The target was a GCN5 family acetyltransferase from Enterobacteriaceae.

Target sequence: MSVVSNRGGRSLGAARTFVVCKRDTKQVVGFYSLATGSVNHVEAMGSLRRNMPDPIPVIILARLAVDVSYRGQGLGADLLHDAVLRCYRVAENIGVRAIMVHALTEEAKNFYLHHGFKASQTQERTLFLKLPQ

Starting antibody Fv, with the heavy chain (HC) and light chain (LC) each numbered sequentially: VH: QVQLVQSGAEVKKPGSSVKVSCKASGGSFISYPISWVRQAPGQGLEYLGYILPLLGVTNYNEKFKGRVTITADKSTSTAYMELSSLRSEDTAVYYCARGLRGESRRRGGLAVWGQGTMVTVSS VL: DVVMTQSPLSLPVTLGQPASISCRSSQSLESKLYGNRLNWFQQRPGQSPRRLIYKGSNRDSGVPDRFSGSGSGTDFTLKISRVEAEDVGVYYCMQNLQTPQTFGQGTKLEIK

Modelled complex:
Amino acid sequence: MSVVSNRGGRSLGAARTFVVCKRDTKQVVGFYSLATGSVNHVEAMGSLRRNMPDPIPVIILARLAVDVSYRGQGLGADLLHDAVLRCYRVAENIGVRAIMVHALTEEAKNFYLHHGFKASQTQERTLFLKLPQ
Amino acid sequence: QVQLVQSGAEVKKPGSSVKVSCKASGGSFISYPISWVRQAPGQGLEYLGYILPLLGVTNYNEKFKGRVTITADKSTSTAYMELSSLRSEDTAVYYCARGLRGESRRRGGLAVWGQGTMVTVSS
Amino acid sequence: DVVMTQSPLSLPVTLGQPASISCRSSQSLESKLYGNRLNWFQQRPGQSPRRLIYKGSNRDSGVPDRFSGSGSGTDFTLKISRVEAEDVGVYYCMQNLQTPQTFGQGTKLEIK
């Protein structure tokens, strides 16, 4: 079973979806989506905006979801780890500076905080993870 | 091929702290967790916790809650384990270990082990 | 915490004879996505532990084929088909399904 597989990943302008399927099947049990975006200096954390253009180019982690039947097994954290590693690889070759996520709930916000994301001081439930320069 | 090389033996007094290093080579450092395991003389193996260097996320055995801190320095491919408020029962060999590709990235299978670091706590 | 119980704790064996070590977990180690989360380690005198088996039955590279792992769920077994002098040491099972990862007490294998 591929934990993370972009089987026919979709490029609909700004978004691309990565899925995890049950072993040897096409049954999706979790996924996340990545899109390009930007953040104004006013909205960015200080360390994020230093020595950068305005707006700052980022990767948006648009969605991350796990099938209810597969919750409690760490799949969400595994998907996040995969997403971040993929963004690190992108940043090696393209001038993006951070991953940005909008958490729909306080529970989602706490999930990202637990995994090293930092909260925006100005935007409700917006979080960032800085990527290497 | 992955190798883990640890810092040298230490002798500490009760109440102090120790920080053991684990330098990784021969593979991707950021992609895999580094785990810490200890073994008191003549005793079995005891898991302390791990770090995911990519995210800086740690997970600790609650038995050591508040006393163990695990960190990583991506620029030097080195993980560290610090144990504070040392007691005589903390005398042990401390090992770092990590899994290999194809294993759970967050929980490590302990495929590769460091040589161990003896920490002796005595008054 | 998942409790791992090994049996026997001491295992004297005649050279060339088979050996068997049991490991029982306090809860199932089966993961729908990640398989059986059970590992076996060998620690020779004075050395670091060495992983022999992962996912219950998969032998690591360089581990002789006389070592085999079997079992699922809560009951696992490590077998050595013909014990050699170099097999002396302590054997541990470990679960890596839930944090904290936990080890069995160890089984000391000796040549009698």

All structures and binding outcomes described here were predicted, with no experimental measurements behind them.

## Mutant 1: HC L54D

Predicted binding after HC L54D was far worse than that of the starting design. Leu54, in CDR-H2, had rested against target His81, Val84, Leu85 and Tyr88, a largely hydrophobic helical face. The mutant could not be placed reliably on the target. Aspartate probably both removed nonpolar packing and introduced a charge that was costly to bury.

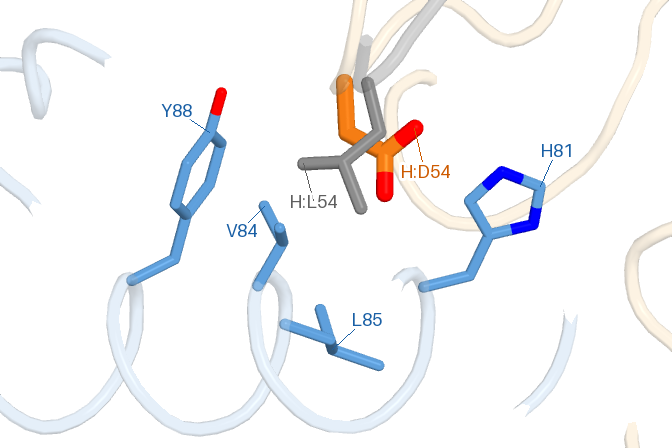
HC L54D beside target His81, Val84, Leu85 and Tyr88, with the old side chain gray, the new one orange and target residues blue. Dashes in these pictures mark polar contacts in a single prediction; the text follows the consensus of the predictions, so the two can differ.

## Mutant 2: HC S31K + L55I + R107G

After HC S31K + L55I + R107G, the binder showed a large loss in predicted affinity relative to the starting design. In CDR-H1, Ser31 had grazed target His81, Leu85 and Arg89. HC Leu55 had lain against target His81, Val84 and His115, while HC Arg107 only brushed target Gln73. No dependable complex emerged. Lysine near an arginine, altered branching and a more flexible CDR-H3 were all possible causes, but none was isolated.

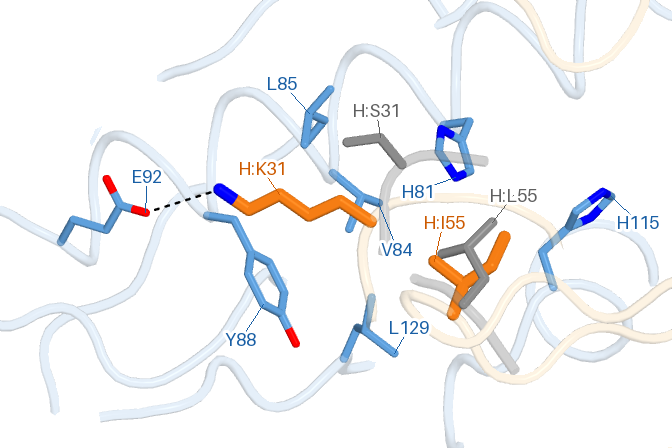
HC S31K + L55I with nearby target residues, including His81, Val84, Leu85 and His115.

## Mutant 3: HC S31R + L54R

The HC S31R + L54R mutant, built from the starting design, was predicted to be much the weaker binder. Its position on the target was uncertain. Both original residues had faced target Leu85, so the arginines may have crowded that hydrophobic patch while bringing positive charge close to target Arg89.

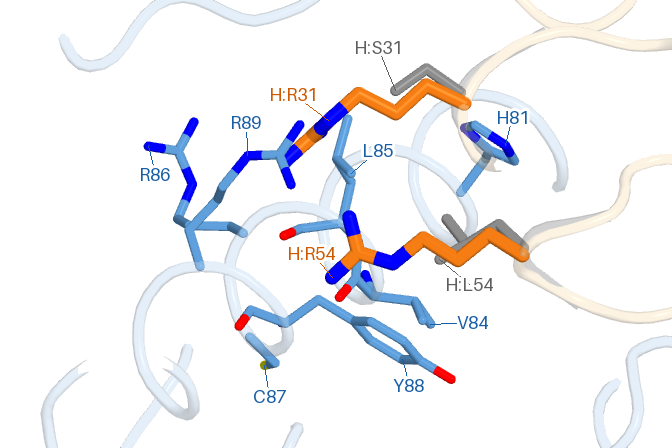
HC S31R + L54R laid onto the earlier design's pose, near target His81, Val84, Leu85, Tyr88 and Arg89.

## Mutant 4: LC G35H

Computed binding after LC G35H was on par with that of the starting design. Gly35, in CDR-L1, had made no lasting contact, whereas histidine lay against target Arg23 and hydrogen-bonded to it. Salt bridges also appeared between LC Glu30 and target Arg23, and between HC Arg107 and target Asp78. These polar contacts may only have repaid the cost of displacing water, and the mutation was not kept.

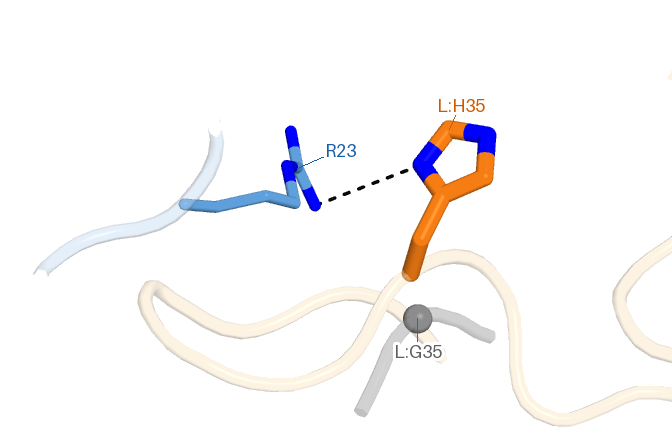
LC G35H beside target Arg23.

## Mutant 5: HC L54F + V57G + R106Y

With HC L54F + V57G + R106Y, predicted affinity fell far below that of the starting design. Arg106, in CDR-H3, had formed a salt bridge with target Asp78 and a hydrogen bond to the backbone of target Gly74. Tyrosine could not supply that charge, glycine removed the side chain that had met target His115, and phenylalanine added bulk where HC Leu54 had met the helix. Without a reliable model of the complex, their effects remained unresolved.

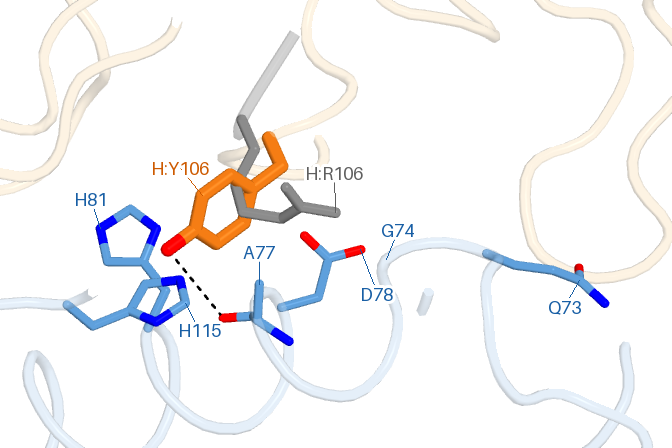
HC R106Y with target residues including Gln73, Gly74, Ala77 and Asp78.

## Mutant 6: HC L55Y + LC Y34R + LC Q98R

Made from the starting design, HC L55Y + LC Y34R + LC Q98R was by far the weaker binder in the predictions. HC Leu55 had fitted against target His81, Val84 and His115, and LC Tyr34 had hydrogen-bonded to target Asp78. LC Gln98 had no persistent contact. No trustworthy binding arrangement was found. Crowding by the new tyrosine or loss of the old one could have contributed.

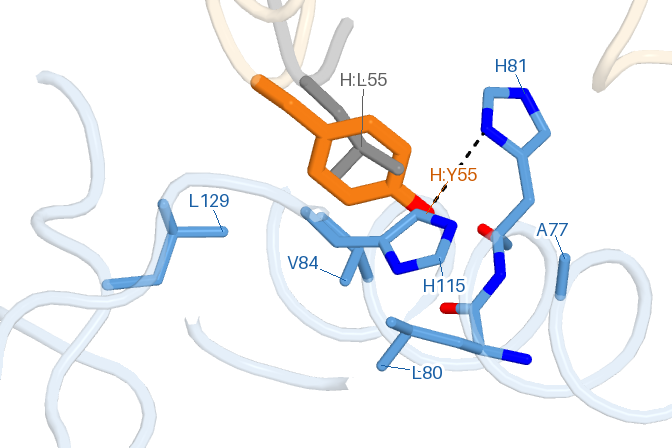
HC L55Y among target Ala77, Leu80, His81, Val84, His115 and Leu129.

## Mutant 7: HC R107H + LC Y34K

Binding after HC R107H + LC Y34K was predicted to be worse than that of the starting design. HC His107 lost the arginine's marginal contact with target Gln73, and LC Lys34 replaced the tyrosine's hydrogen bond to target Asp78 with a salt bridge. Pairing opposite charges was therefore no guarantee of improvement, although either mutation could have caused the decline.

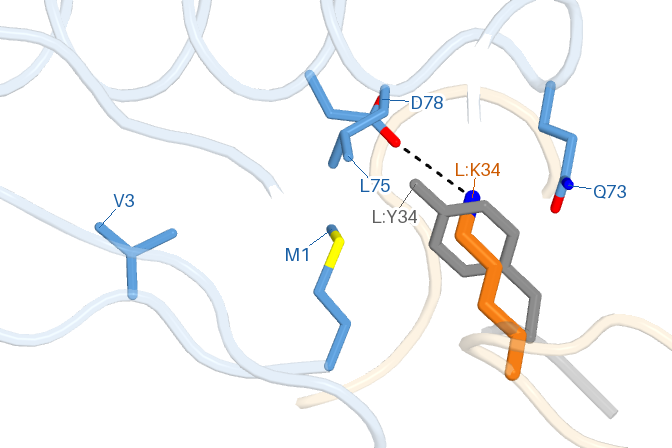
LC Y34K with target Met1, Val3, Gln73, Leu75 and Asp78.

## Mutant 8: HC S31A

After HC S31A, the binder gained predicted affinity over the starting design. Serine had only skimmed target His81, Leu85 and Arg89, whereas alanine settled against Leu85. Removing the hydroxyl probably let this small residue sit beside the leucine without burying a polar group. The mutant became the best design so far, and S31A was carried forward.

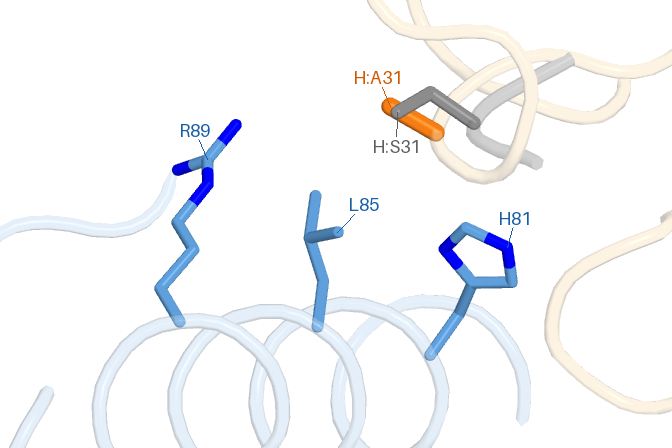
HC S31A beside target His81, Leu85 and Arg89.

## Mutant 9: HC L55D

The HC L55D mutant was built from the best design so far and was computed to bind far more weakly. Leucine had contacted target His81 and Val84. Aspartate instead touched and hydrogen-bonded to target His115. The new bond apparently could not offset the loss of nonpolar packing and the presence of a charge beside the hydrophobic patch.

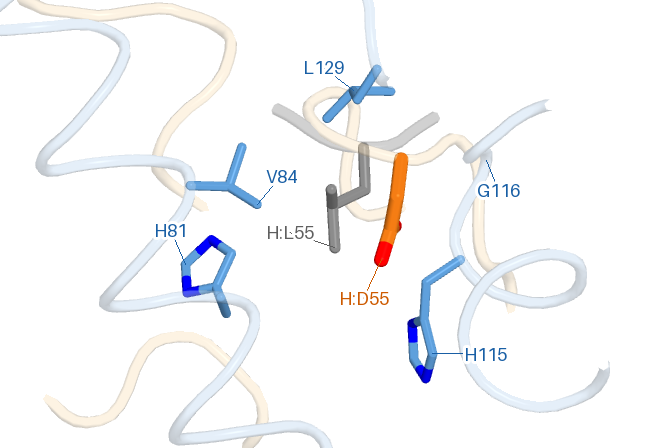
HC L55D with target His81, Val84, His115, Gly116 and Leu129.

## Mutant 10: HC L54H + LC Y34E

Modelled binding after HC L54H + LC Y34E was far worse than that of the best design so far. HC Leu54 had covered the target helix from His81 to Tyr88, while LC Tyr34 had touched target Met1 and hydrogen-bonded to Asp78. The mutant's placement was unreliable. Histidine was plausibly too polar for the helical face, and glutamate may have been repelled by target Asp78.

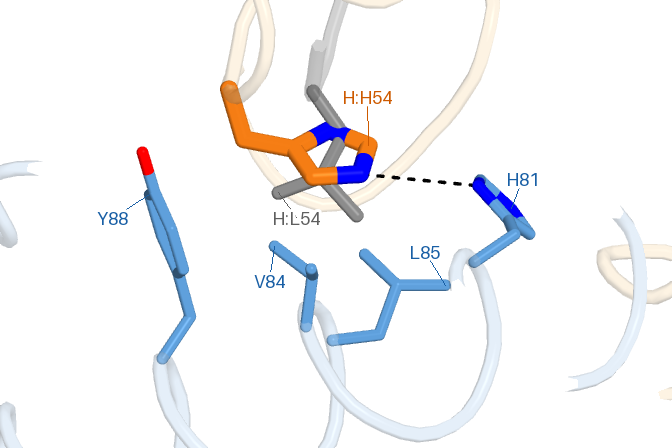
HC L54H facing target His81, Val84, Leu85 and Tyr88.

## Mutant 11: HC L54V

HC L54V brought a loss in predicted affinity relative to the best design so far. Valine kept the contacts with target Leu85 and Tyr88 but no longer reached His81 or Val84, and neighbouring HC Leu55 also lost its contact with target His81. Hydrophobicity alone thus seemed insufficient here: the length and shape of leucine probably allowed it to span successive turns of the helix.

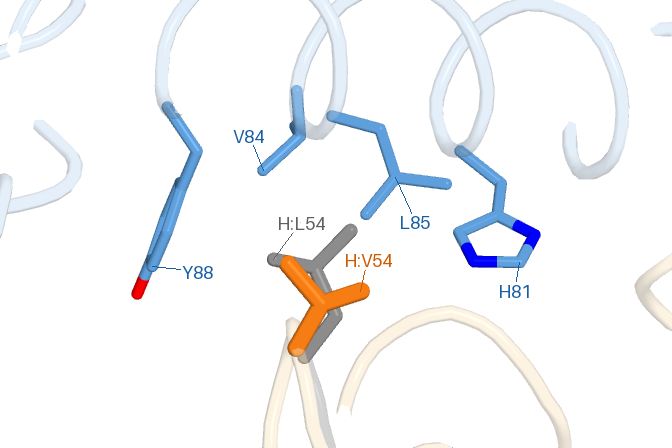
HC L54V facing target His81, Val84, Leu85 and Tyr88.

## Mutant 12: HC L100T + R105Y

Derived from the best design so far, HC L100T + R105Y was predicted to be the stronger binder. In CDR-H3, Arg105 had contacted only target His81. Tyr105 lay across target Asp78, His81 and Asp82 and hydrogen-bonded to Asp82, while HC Ser104 gained a hydrogen bond to target Asp78. A broad ring with a hydroxyl appeared to suit this polar stretch of helix. HC position 100 made no sustained contact in either form, but could have influenced the loop's shape. Both mutations were carried forward.

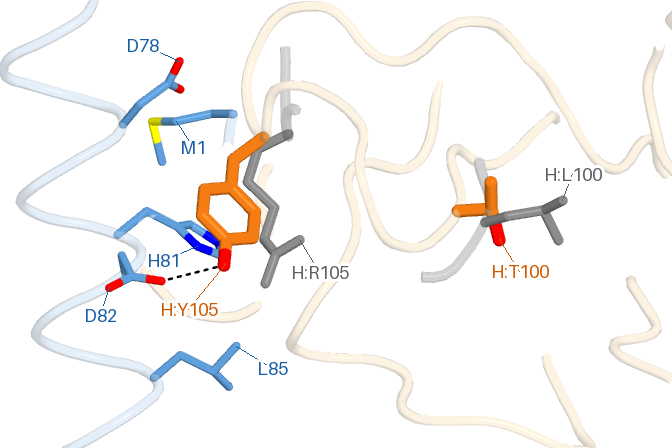
HC L100T + R105Y with target Met1, Asp78, His81, Asp82 and Leu85.

## Mutant 13: HC A31F + L54D + V57H

Predicted binding after HC A31F + L54D + V57H was far poorer than that of the best design so far. HC Phe31 reached beyond target Leu85 to Tyr88 and Arg89. HC Asp54 hydrogen-bonded to target His81 but lost Tyr88 and remained against the nonpolar Val84 and Leu85. HC His57 gave up valine's contact with target His115 and only grazed His114. Hydrogen bonds from HC Lys74 and Ser104 also disappeared. Burial of aspartate was a likely contributor, since L54D had fared so badly alone.

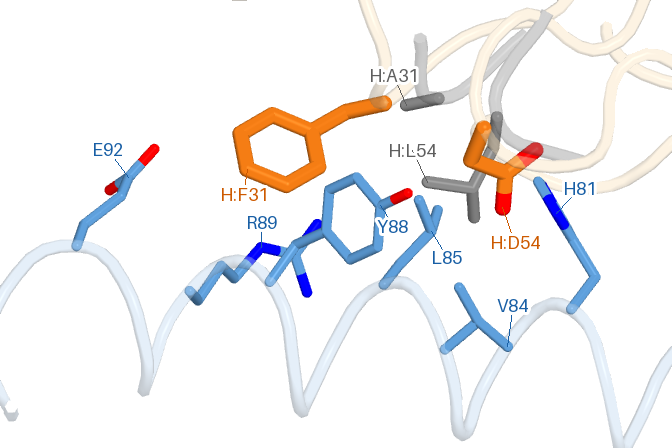
HC A31F + L54D with target residues including His81, Val84, Leu85, Tyr88 and Arg89.

## Mutant 14: HC I34F + HC E103D + LC G35H

After HC I34F + HC E103D + LC G35H, computed affinity roughly matched that of the best design so far. Neither HC position engaged the target consistently, before or after. LC His35 again rested against target Arg23 and hydrogen-bonded to it, where glycine had scarcely reached, without evident benefit. This combination was not retained.

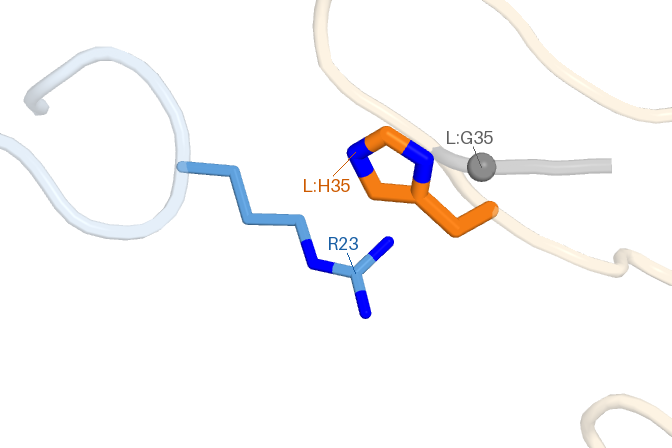
LC G35H next to target Arg23.

## Mutant 15: HC L52N

The HC L52N mutant was predicted to bind neither more strongly nor more weakly than its parent, the best design so far. In CDR-H2, asparagine exchanged leucine's packing against target His81 for a hydrogen bond, and the HC Ala31 backbone bonded to the same histidine. However, HC Leu55 parted from target His81 and HC Tyr105 from target Asp82. Gains and losses apparently cancelled, and leucine stayed.

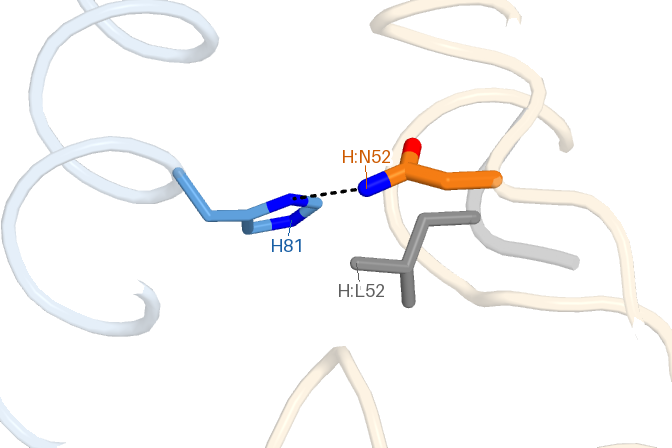
HC L52N beside target His81.

## Mutant 16: HC G99D + HC E103D + LC K32E

Modelled binding after HC G99D + HC E103D + LC K32E was better than that of the best design so far. LC Lys32 had touched target Tyr70 and hydrogen-bonded to the backbone of target Ser69. Glutamate instead formed a salt bridge with target Lys22, a hydrogen bond to Tyr70 and a main-chain hydrogen bond with Arg23. The backbones of HC Asp103 and LC Leu33 bonded to that of target Met1, while HC Asp99 made no stable contact. HC Leu55 shifted from target His81 to Leu129, and HC Val57 and Lys74 lost their contacts with target His115 and Tyr88, respectively.

The charge reversal plausibly suited the basic target loop, but it was not tested alone. All three mutations were carried forward.

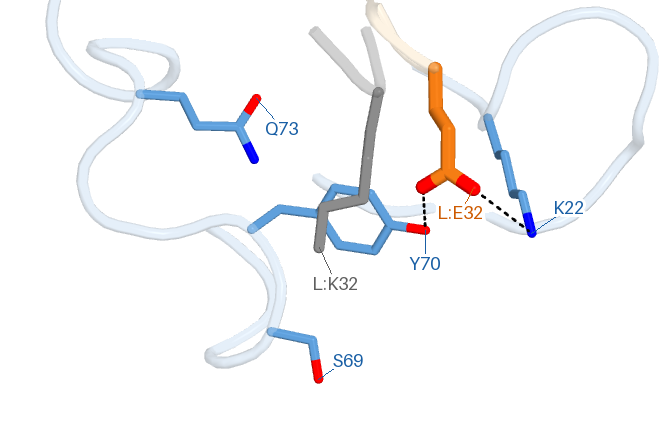
LC K32E with target Lys22, Ser69, Tyr70 and Gln73.

## Mutant 17: LC G35H

After LC G35H was introduced into this background, the binder lost predicted affinity relative to the best design so far. Histidine met target Arg23 more fully than glycine had, but this time without a hydrogen bond. HC Val57 regained target His115, yet HC Ile30 and Ala31 lost target Leu85, and HC Leu54 lost target His81. Accommodating histidine may have shifted the antibody away from the helix. Glycine was retained.

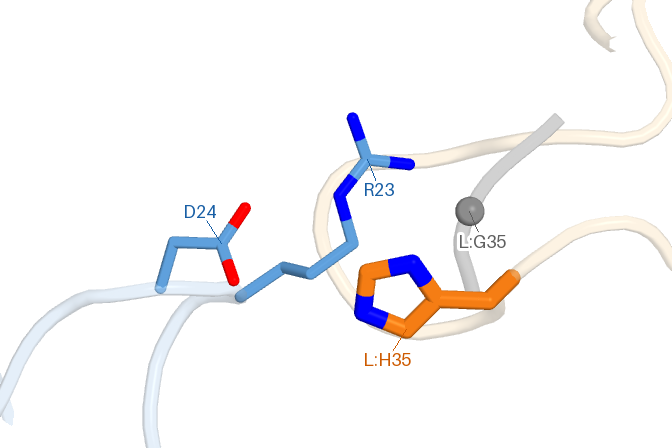
LC G35H beside target Arg23 and Asp24.

## The final design and the target's preferences

The best design overall was mutant 16, carrying HC S31A + G99D + L100T + E103D + R105Y and LC K32E. It was predicted to bind far better than the starting design, and its interface was modelled with moderate confidence.

Final sequence: VH: QVQLVQSGAEVKKPGSSVKVSCKASGGSFIAYPISWVRQAPGQGLEYLGYILPLLGVTNYNEKFKGRVTITADKSTSTAYMELSSLRSEDTAVYYCARDTRGDSYRRGGLAVWGQGTMVTVSS VL: DVVMTQSPLSLPVTLGQPASISCRSSQSLESELYGNRLNWFQQRPGQSPRRLIYKGSNRDSGVPDRFSGSGSGTDFTLKISRVEAEDVGVYYCMQNLQTPQTFGQGTKLEIK

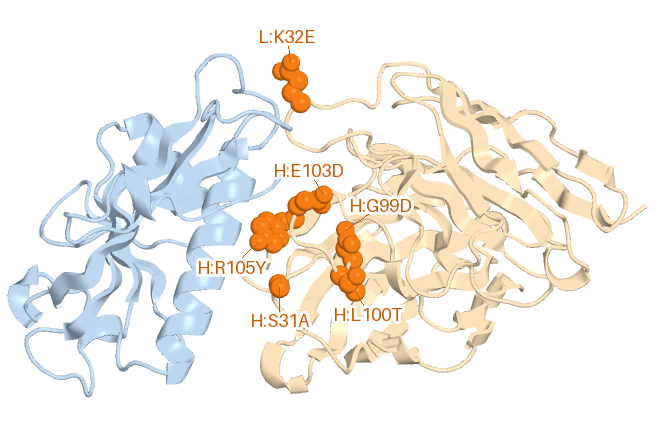
The whole final complex, with the target pale blue, the binder pale orange and side chains that differ from the start as orange spheres.

The predictions favoured nonpolar side chains of suitable size against target His81, Val84, Leu85 and Tyr88. Leucine at HC 54 and 55 and alanine at HC 31 had the clearest support, with HC Ile30 and Leu52 alongside, although HC 52 also tolerated asparagine.

Around this core, the favoured design placed HC Tyr105 across target Asp78, His81 and Asp82, kept HC Arg106 and LC Tyr34 at target Asp78, and rested LC Leu33 against target Tyr70 and Leu75. It also paired an acidic residue at LC 32 with target Lys22. These preferences were less certain, because none of these positions was mutated alone.

The predictions argued against charge at HC 54 or 55 and against shortening HC Leu54. Combinations with a bulky residue at HC 31 or a charged one at LC 34 also fared poorly, and histidine at LC 35 never helped. Additional polar contacts appeared worthwhile only when the hydrophobic packing against the target helix was largely preserved.